Biochemist: This site asks a binder to cover a greasy patch while satisfying both acidic and basic side chains around it. We are working with a DUF3343 domain-containing protein from Megasphaera, possibly just one domain of it, and a 91-residue minibinder.

Target: MERYGLILFPETREAMTAEKEGRAHGFTVRIVPTPGKLVASCGFSLRYELSGEEALYHFLQDLFVRTDGWYHVMRQGLSTEYERWK

Starting binder: SRVVREIIHMLIAAVRKLKAGQDAAADLREIERLLEEEHDRVAREGGDSPEAREQLDKIEYQLEIVEFIQNNNVDQQALSILESLLQELLQ

Predicted starting complex, target first:
Amino acid sequence: MERYGLILFPETREAMTAEKEGRAHGFTVRIVPTPGKLVASCGFSLRYELSGEEALYHFLQDLFVRTDGWYHVMRQGLSTEYERWK
Amino acid sequence: SRVVREIIHMLIAAVRKLKAGQDAAADLREIERLLEEEHDRVAREGGDSPEAREQLDKIEYQLEIVEFIQNNNVDQQALSILESLLQELLQ
Repeated sequence: MERYGLILFPETREAMTAEKEGRAHGFTVRIVPTPGKLVASCGFSLRYELSGEEALYHFLQDLFVRTDGWYHVMRQGLSTEYERWK
Repeated sequence: SRVVREIIHMLIAAVRKLKAGQDAAADLREIERLLEEEHDRVAREGGDSPEAREQLDKIEYQLEIVEFIQNNNVDQQALSILESLLQELLQ
């Protein structure tokens, strides 16, 4: 069983900025296709490690990166569940 | 793992076919089948080892990409992004 965070964005550009800046500042993040179960404005999201979640949240706020929801993901094999955090 | 890397190359080729305006639906169905087979094999044989977890992560990431392409109208920008993600996965 695996848990991780997922950030949705209003535009692809926001997701790409978040990845670039997050990696440059030591966050473990990567772009992933937005899951079909989530209602989203764009097709790319950012996966992040939950251990650094609060720091990443404030980091992106300080950079004025717009987001469209933060989710906690529970993956067990190929089965996935989503719970909105913010 | 040699099998996971071979499938990544197959998926890159399928994305490139789509970028060229070609149909890749059959390619994607075969890639999905191979990914699911390899996921089952690694999960069964690899136990809880970090090496097995890494391989499962790569397989699952590829499956996310396949399903995204199959369920959406993917434009040229998205296809270019997907190709870059797959090339990074080979690293």

How do they meet?

Structural biologist: The binder's third helix lies against the target's R30 to P33 strand and R75. Its fourth covers the target's F44 and I31 and reaches E19 and R23. All structures and binding effects here are computed rather than measured, so they may be mistaken.

Biochemist: The first mutant changes the binder's D to R at position 57, L to Y at 63 and L to I at 85. D57 sits near the target's like-charged E2, L63 has no lasting contact, and L85 rests on the target's I31. What happens?

Structural biologist: It is predicted to bind far worse, with no reliable pose. Branched isoleucine may fit I31 poorly, but any of the mutations could be responsible.

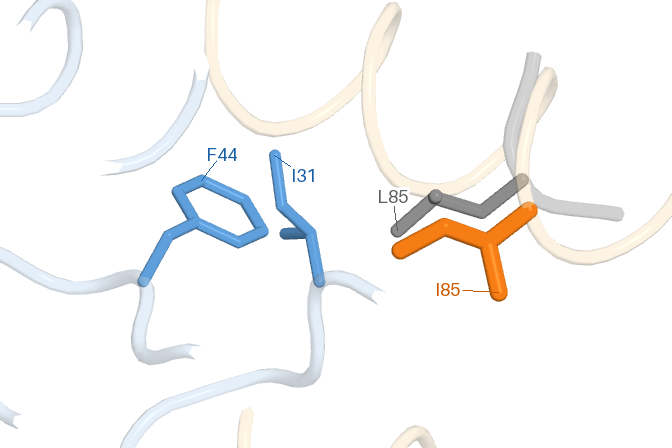
L to I at position 85 near the target's I31 and F44, with the old side chain gray, the new one orange and target residues blue. Throughout, dashed lines are the polar contacts of just the one model drawn; a bond that most other predictions lack is treated as absent in the text.

Biochemist: What about only D to H at position 57, beside the target's E2?

Structural biologist: Predicted affinity falls. Histidine merely grazes the target's E2, R30 and R47. With those arginines nearby, aspartate's charge may be more useful than its acidic neighbor suggests.

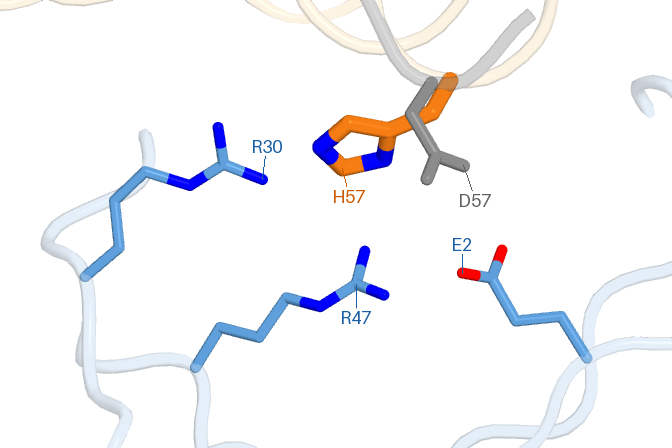
D to H at position 57, with the target's E2, R30 and R47.

Biochemist: The binder's E88 forms a salt bridge with the target's R23, close to the like-charged E19. And E to Y at position 88?

Structural biologist: That is computed to be strongly unfavorable, and no dependable pose emerges. A neutral ring probably cannot replace the charge pairing.

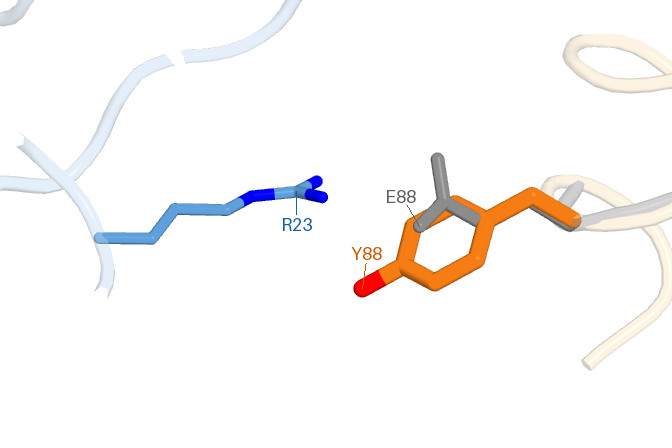
E to Y at position 88, with the target's R23.

Biochemist: Take R to N at position 53, Y to V at 61 and F to G at 68. R53 holds no steady contact. Y61 lies on the target's R30 and V32 and hydrogen-bonds to the I31 backbone, while F68 covers the target's P33 and G43.

Structural biologist: Predicted affinity is about unchanged, so the current lead stays. The binder shifts: V61 only brushes P33, G68 loses contact, and the binder's E64 and L85 release R75 and I31. New contacts may compensate, including a backbone hydrogen bond between N53 and the target's R75 and a salt bridge from D57 to the target's R47.

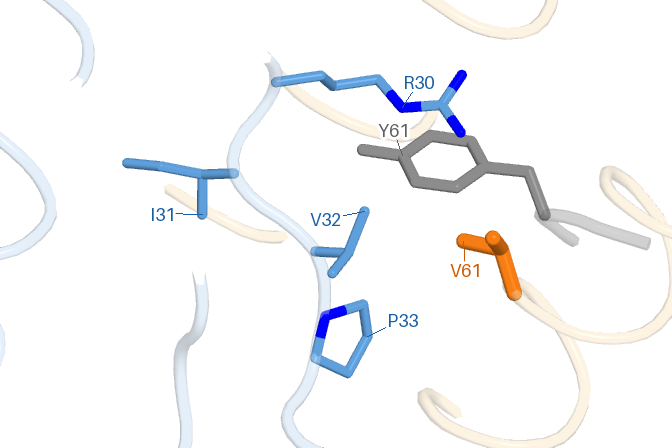
Y to V at position 61, with the target's R30, I31, V32 and P33.

Biochemist: The binder's I81 packs against the target's F44. How does I to Q at position 81 fare?

Structural biologist: It is expected to reduce affinity sharply, leaving the pose uncertain. A polar amide is likely a poor partner for that aromatic ring.

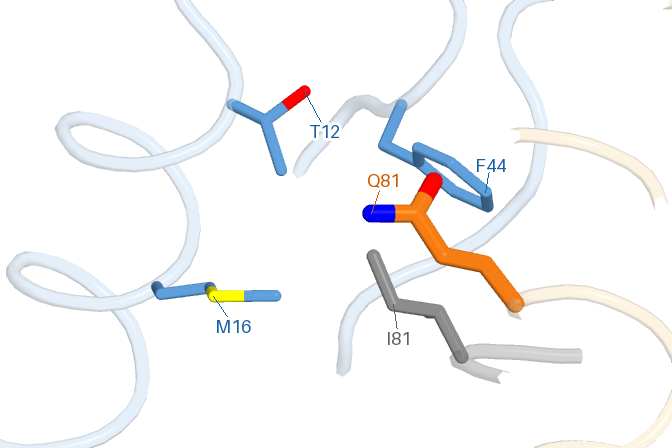
I to Q at position 81, with the target's T12, M16 and F44.

Biochemist: And E to P at position 64, where the glutamate pairs with the target's R75?

Structural biologist: The mutant is predicted to bind much worse. Proline just skims the target's P33, although the binder's L63 gains contact with the target's L78. The salt bridge is gone, and proline probably distorts the third helix too.

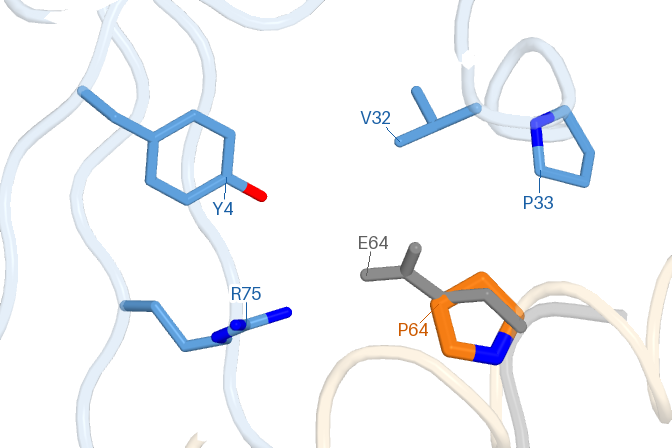
E to P at position 64, with the target's Y4, V32, P33 and R75.

Biochemist: The binder's E60 also pairs with R75, near the target's E2. What about E to K at position 60?

Structural biologist: The change is computed to be roughly neutral and is not kept. Lysine pairs with E2 and lies along R75, while the binder's D57 gains a salt bridge to the target's R30. It looks like an even trade of charge partners.

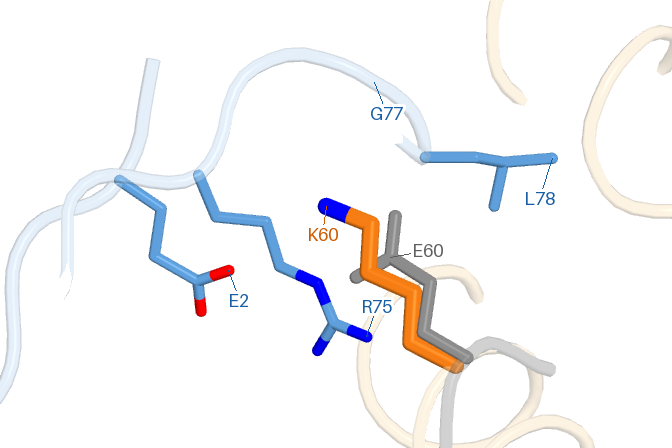
E to K at position 60, with the target's E2, R75, G77 and L78.

Biochemist: Consider R to Q at position 53, where the arginine has no regular partner on the target.

Structural biologist: Predicted affinity hardly moves, and the current lead stands. Glutamine finds no partner either, which may explain why. The bridge from D57 to the target's R30 appears here too.

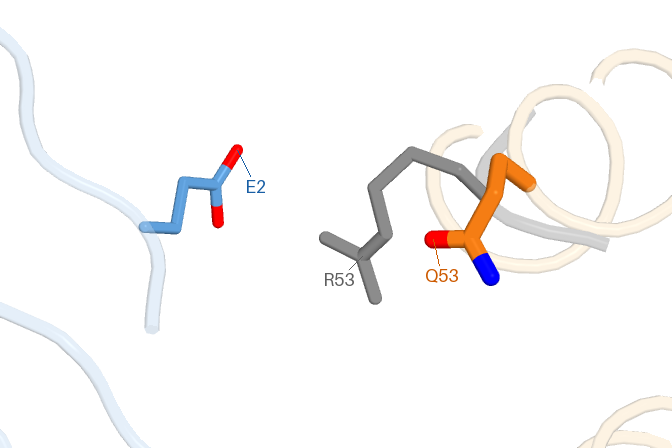
R to Q at position 53, with the target's E2.

Biochemist: Suppose that mutation joins E to D at position 60 and L to A at 63. Of the old residues, only E60 engages the target, pairing with R75 near E2.

Structural biologist: Together they are computed to be very unfavorable. None of the new residues holds a contact. Since Q53 alone is tolerated, suspicion falls on the others: aspartate may be too short to reach R75, or alanine may give the helix less support.

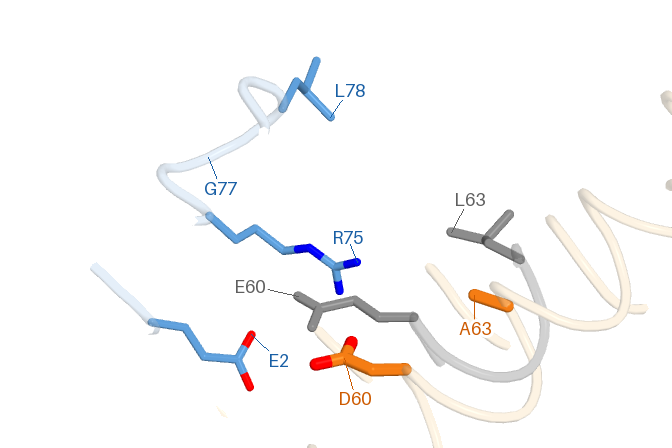
E to D at position 60 and L to A at 63, with the target's E2, R75, G77 and L78.

Biochemist: Next come H to M at position 39, I to S at 81 and E to D at 88. H39 has no stable contact, I81 meets the target's F44, and E88 bridges to the target's R23.

Structural biologist: Predicted affinity falls steeply, and the binder has no trustworthy placement. Serine plausibly leaves F44 uncovered and aspartate may fall short of R23, but their effects cannot be separated.

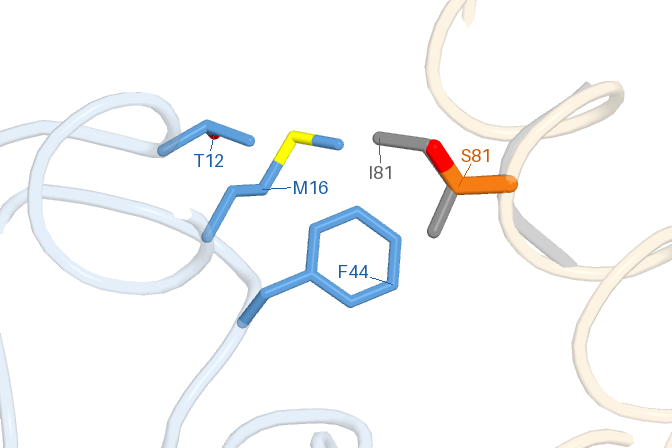
I to S at position 81, with the mutant laid onto the earlier design's pose beside the target's T12, M16 and F44.

Biochemist: What of D to F at position 57, A to V at 78 and I to Y at 81? D57 neighbors the target's E2, and the other two touch the target's F44.

Structural biologist: This combination is expected to reduce affinity greatly, again without a convincing pose. Larger side chains may crowd F44, though losing the aspartate could also matter.

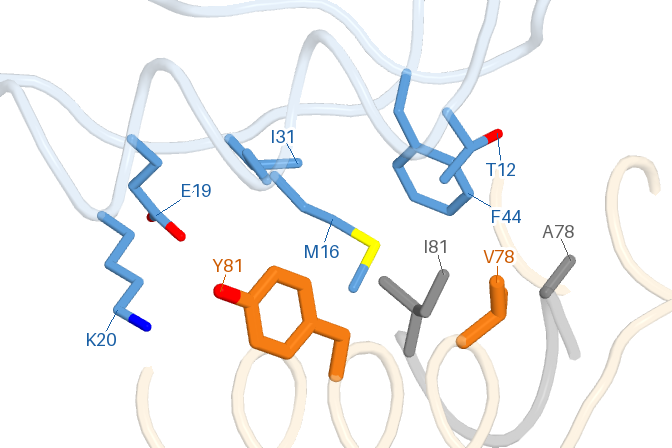
I to Y at position 81 and A to V at 78, with the target's T12, M16, E19, K20, I31 and F44.

Biochemist: Now E to R at position 88, where glutamate pairs with the target's R23 beside E19?

Structural biologist: It is predicted to bind better and becomes the current lead. Arginine forms a salt bridge with E19, despite the like-charged R23 nearby. The binder's D57 also pairs with the target's R30, and E64 settles against the target's P33. Arginine's reach may make E19 the more favorable partner.

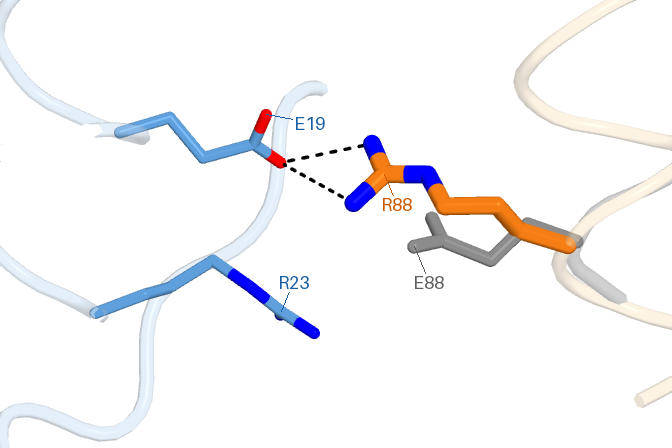
E to R at position 88, with the target's E19 and R23.

Biochemist: From that lead, what does R to D at position 88 do, replacing the partner of the target's E19?

Structural biologist: Predicted affinity falls a long way. Aspartate keeps no contact, and the gains at the binder's D57 and E64 disappear. Since glutamate does reach R23, this position seems to need length as well as charge.

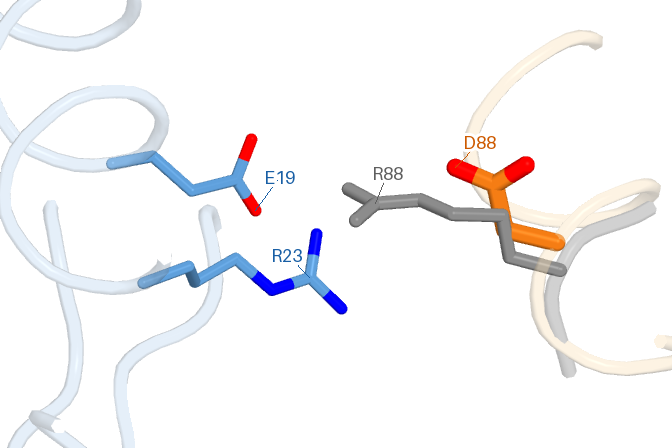
R to D at position 88, with the target's E19 and R23.

Biochemist: Keeping R88, take H to N at position 9, E to Y at 60 and Y to Q at 61. H9 makes no steady contact. E60 pairs with and lies along the target's R75, near E2, and Y61 contacts the target's R30, V32 and I31 backbone.

Structural biologist: These are expected to enhance affinity, and all three enter the current lead. Y60 rests on the target's R75, G77 and L78 and hydrogen-bonds to the G77 backbone. Q61 lies against R30 and hydrogen-bonds to it. N9 stays out of contact, and the binder's I65 leaves the target's P33. Covering the loop while easing repulsion from E2 may help, but no single mutation can be credited.

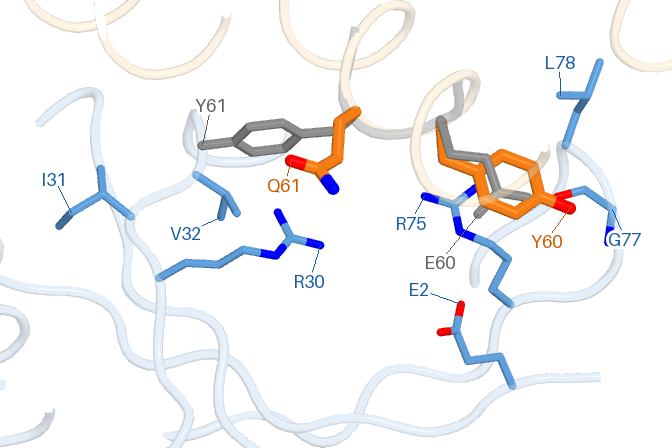
E to Y at position 60 and Y to Q at 61, with the target's E2, R30, I31, V32, R75, G77 and L78.

Biochemist: And A to T at position 43, in the binder's second helix, with no consistent target contact?

Structural biologist: It is predicted to bind about as well, and is not carried forward. The binder's I65 regains the target's P33, but threonine itself stays clear, probably too distant to matter.

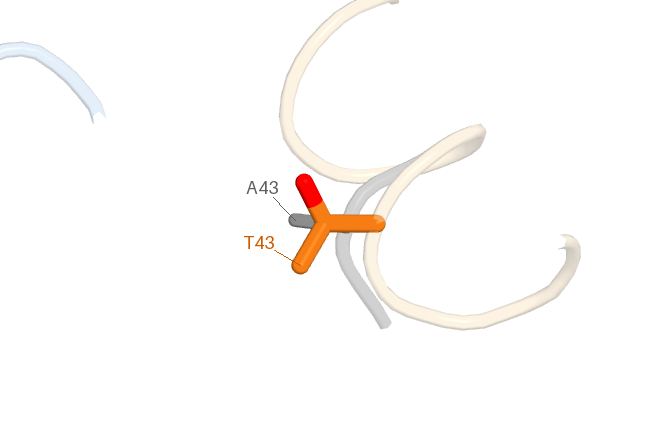
A to T at position 43, with no target residue close enough to draw.

Biochemist: How about E to L at position 64, A to G at 78 and I to M at 81? E64 touches the target's P33 and pairs with R75, while A78 and I81 sit on the target's F44.

Structural biologist: The set is computed to be highly unfavorable. L64 keeps P33 but cannot form the salt bridge, G78 scarcely meets F44, and M81 touches F44 and the target's M16. The binder's Y60 loses the G77 and L78 loop. Those losses apparently outweigh new contacts elsewhere, such as D57 pairing with the target's R47.

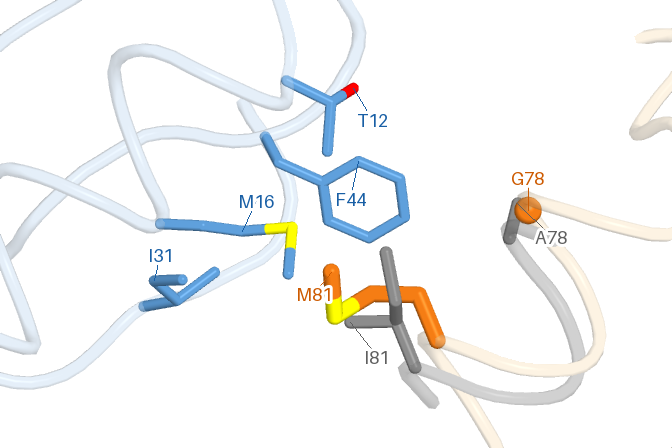
I to M at position 81 and A to G at 78, with the target's T12, M16, I31 and F44.

Biochemist: Which design comes out best overall?

Structural biologist: The one carrying N9, Y60, Q61 and R88. It is predicted to bind far better than the start, with a confidently modelled interface.

Final binder: SRVVREIINMLIAAVRKLKAGQDAAADLREIERLLEEEHDRVAREGGDSPEAREQLDKIYQQLEIVEFIQNNNVDQQALSILESLLQRLLQ

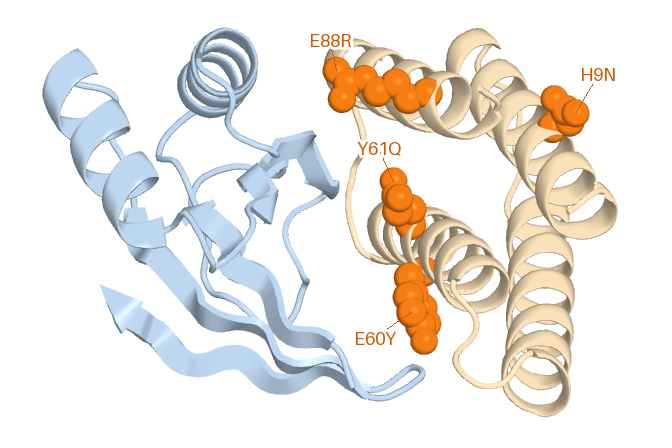
The whole final complex, with the target pale blue, the binder pale orange and side chains that differ from the start as orange spheres.

Biochemist: So what does this target want?

Structural biologist: The predictions favor a close hydrophobic fit, with the binder's A78, I81 and L82 on the target's F44, L85 on I31, and F68 on P33 and G43. Around that, they favor arginine at binder position 88 for the target's E19, glutamate at 64 for R75, and aspartate at 57 for R30. Tyrosine at 60, covering the target's loop, and glutamine at 61, bonding to R30, are supported as a set. They argue against a polar residue at 81, proline at 64, histidine at 57, and aspartate or tyrosine at 88. Aspartate at 60 and resized side chains around F44 also look risky, though that evidence comes only from combined mutations.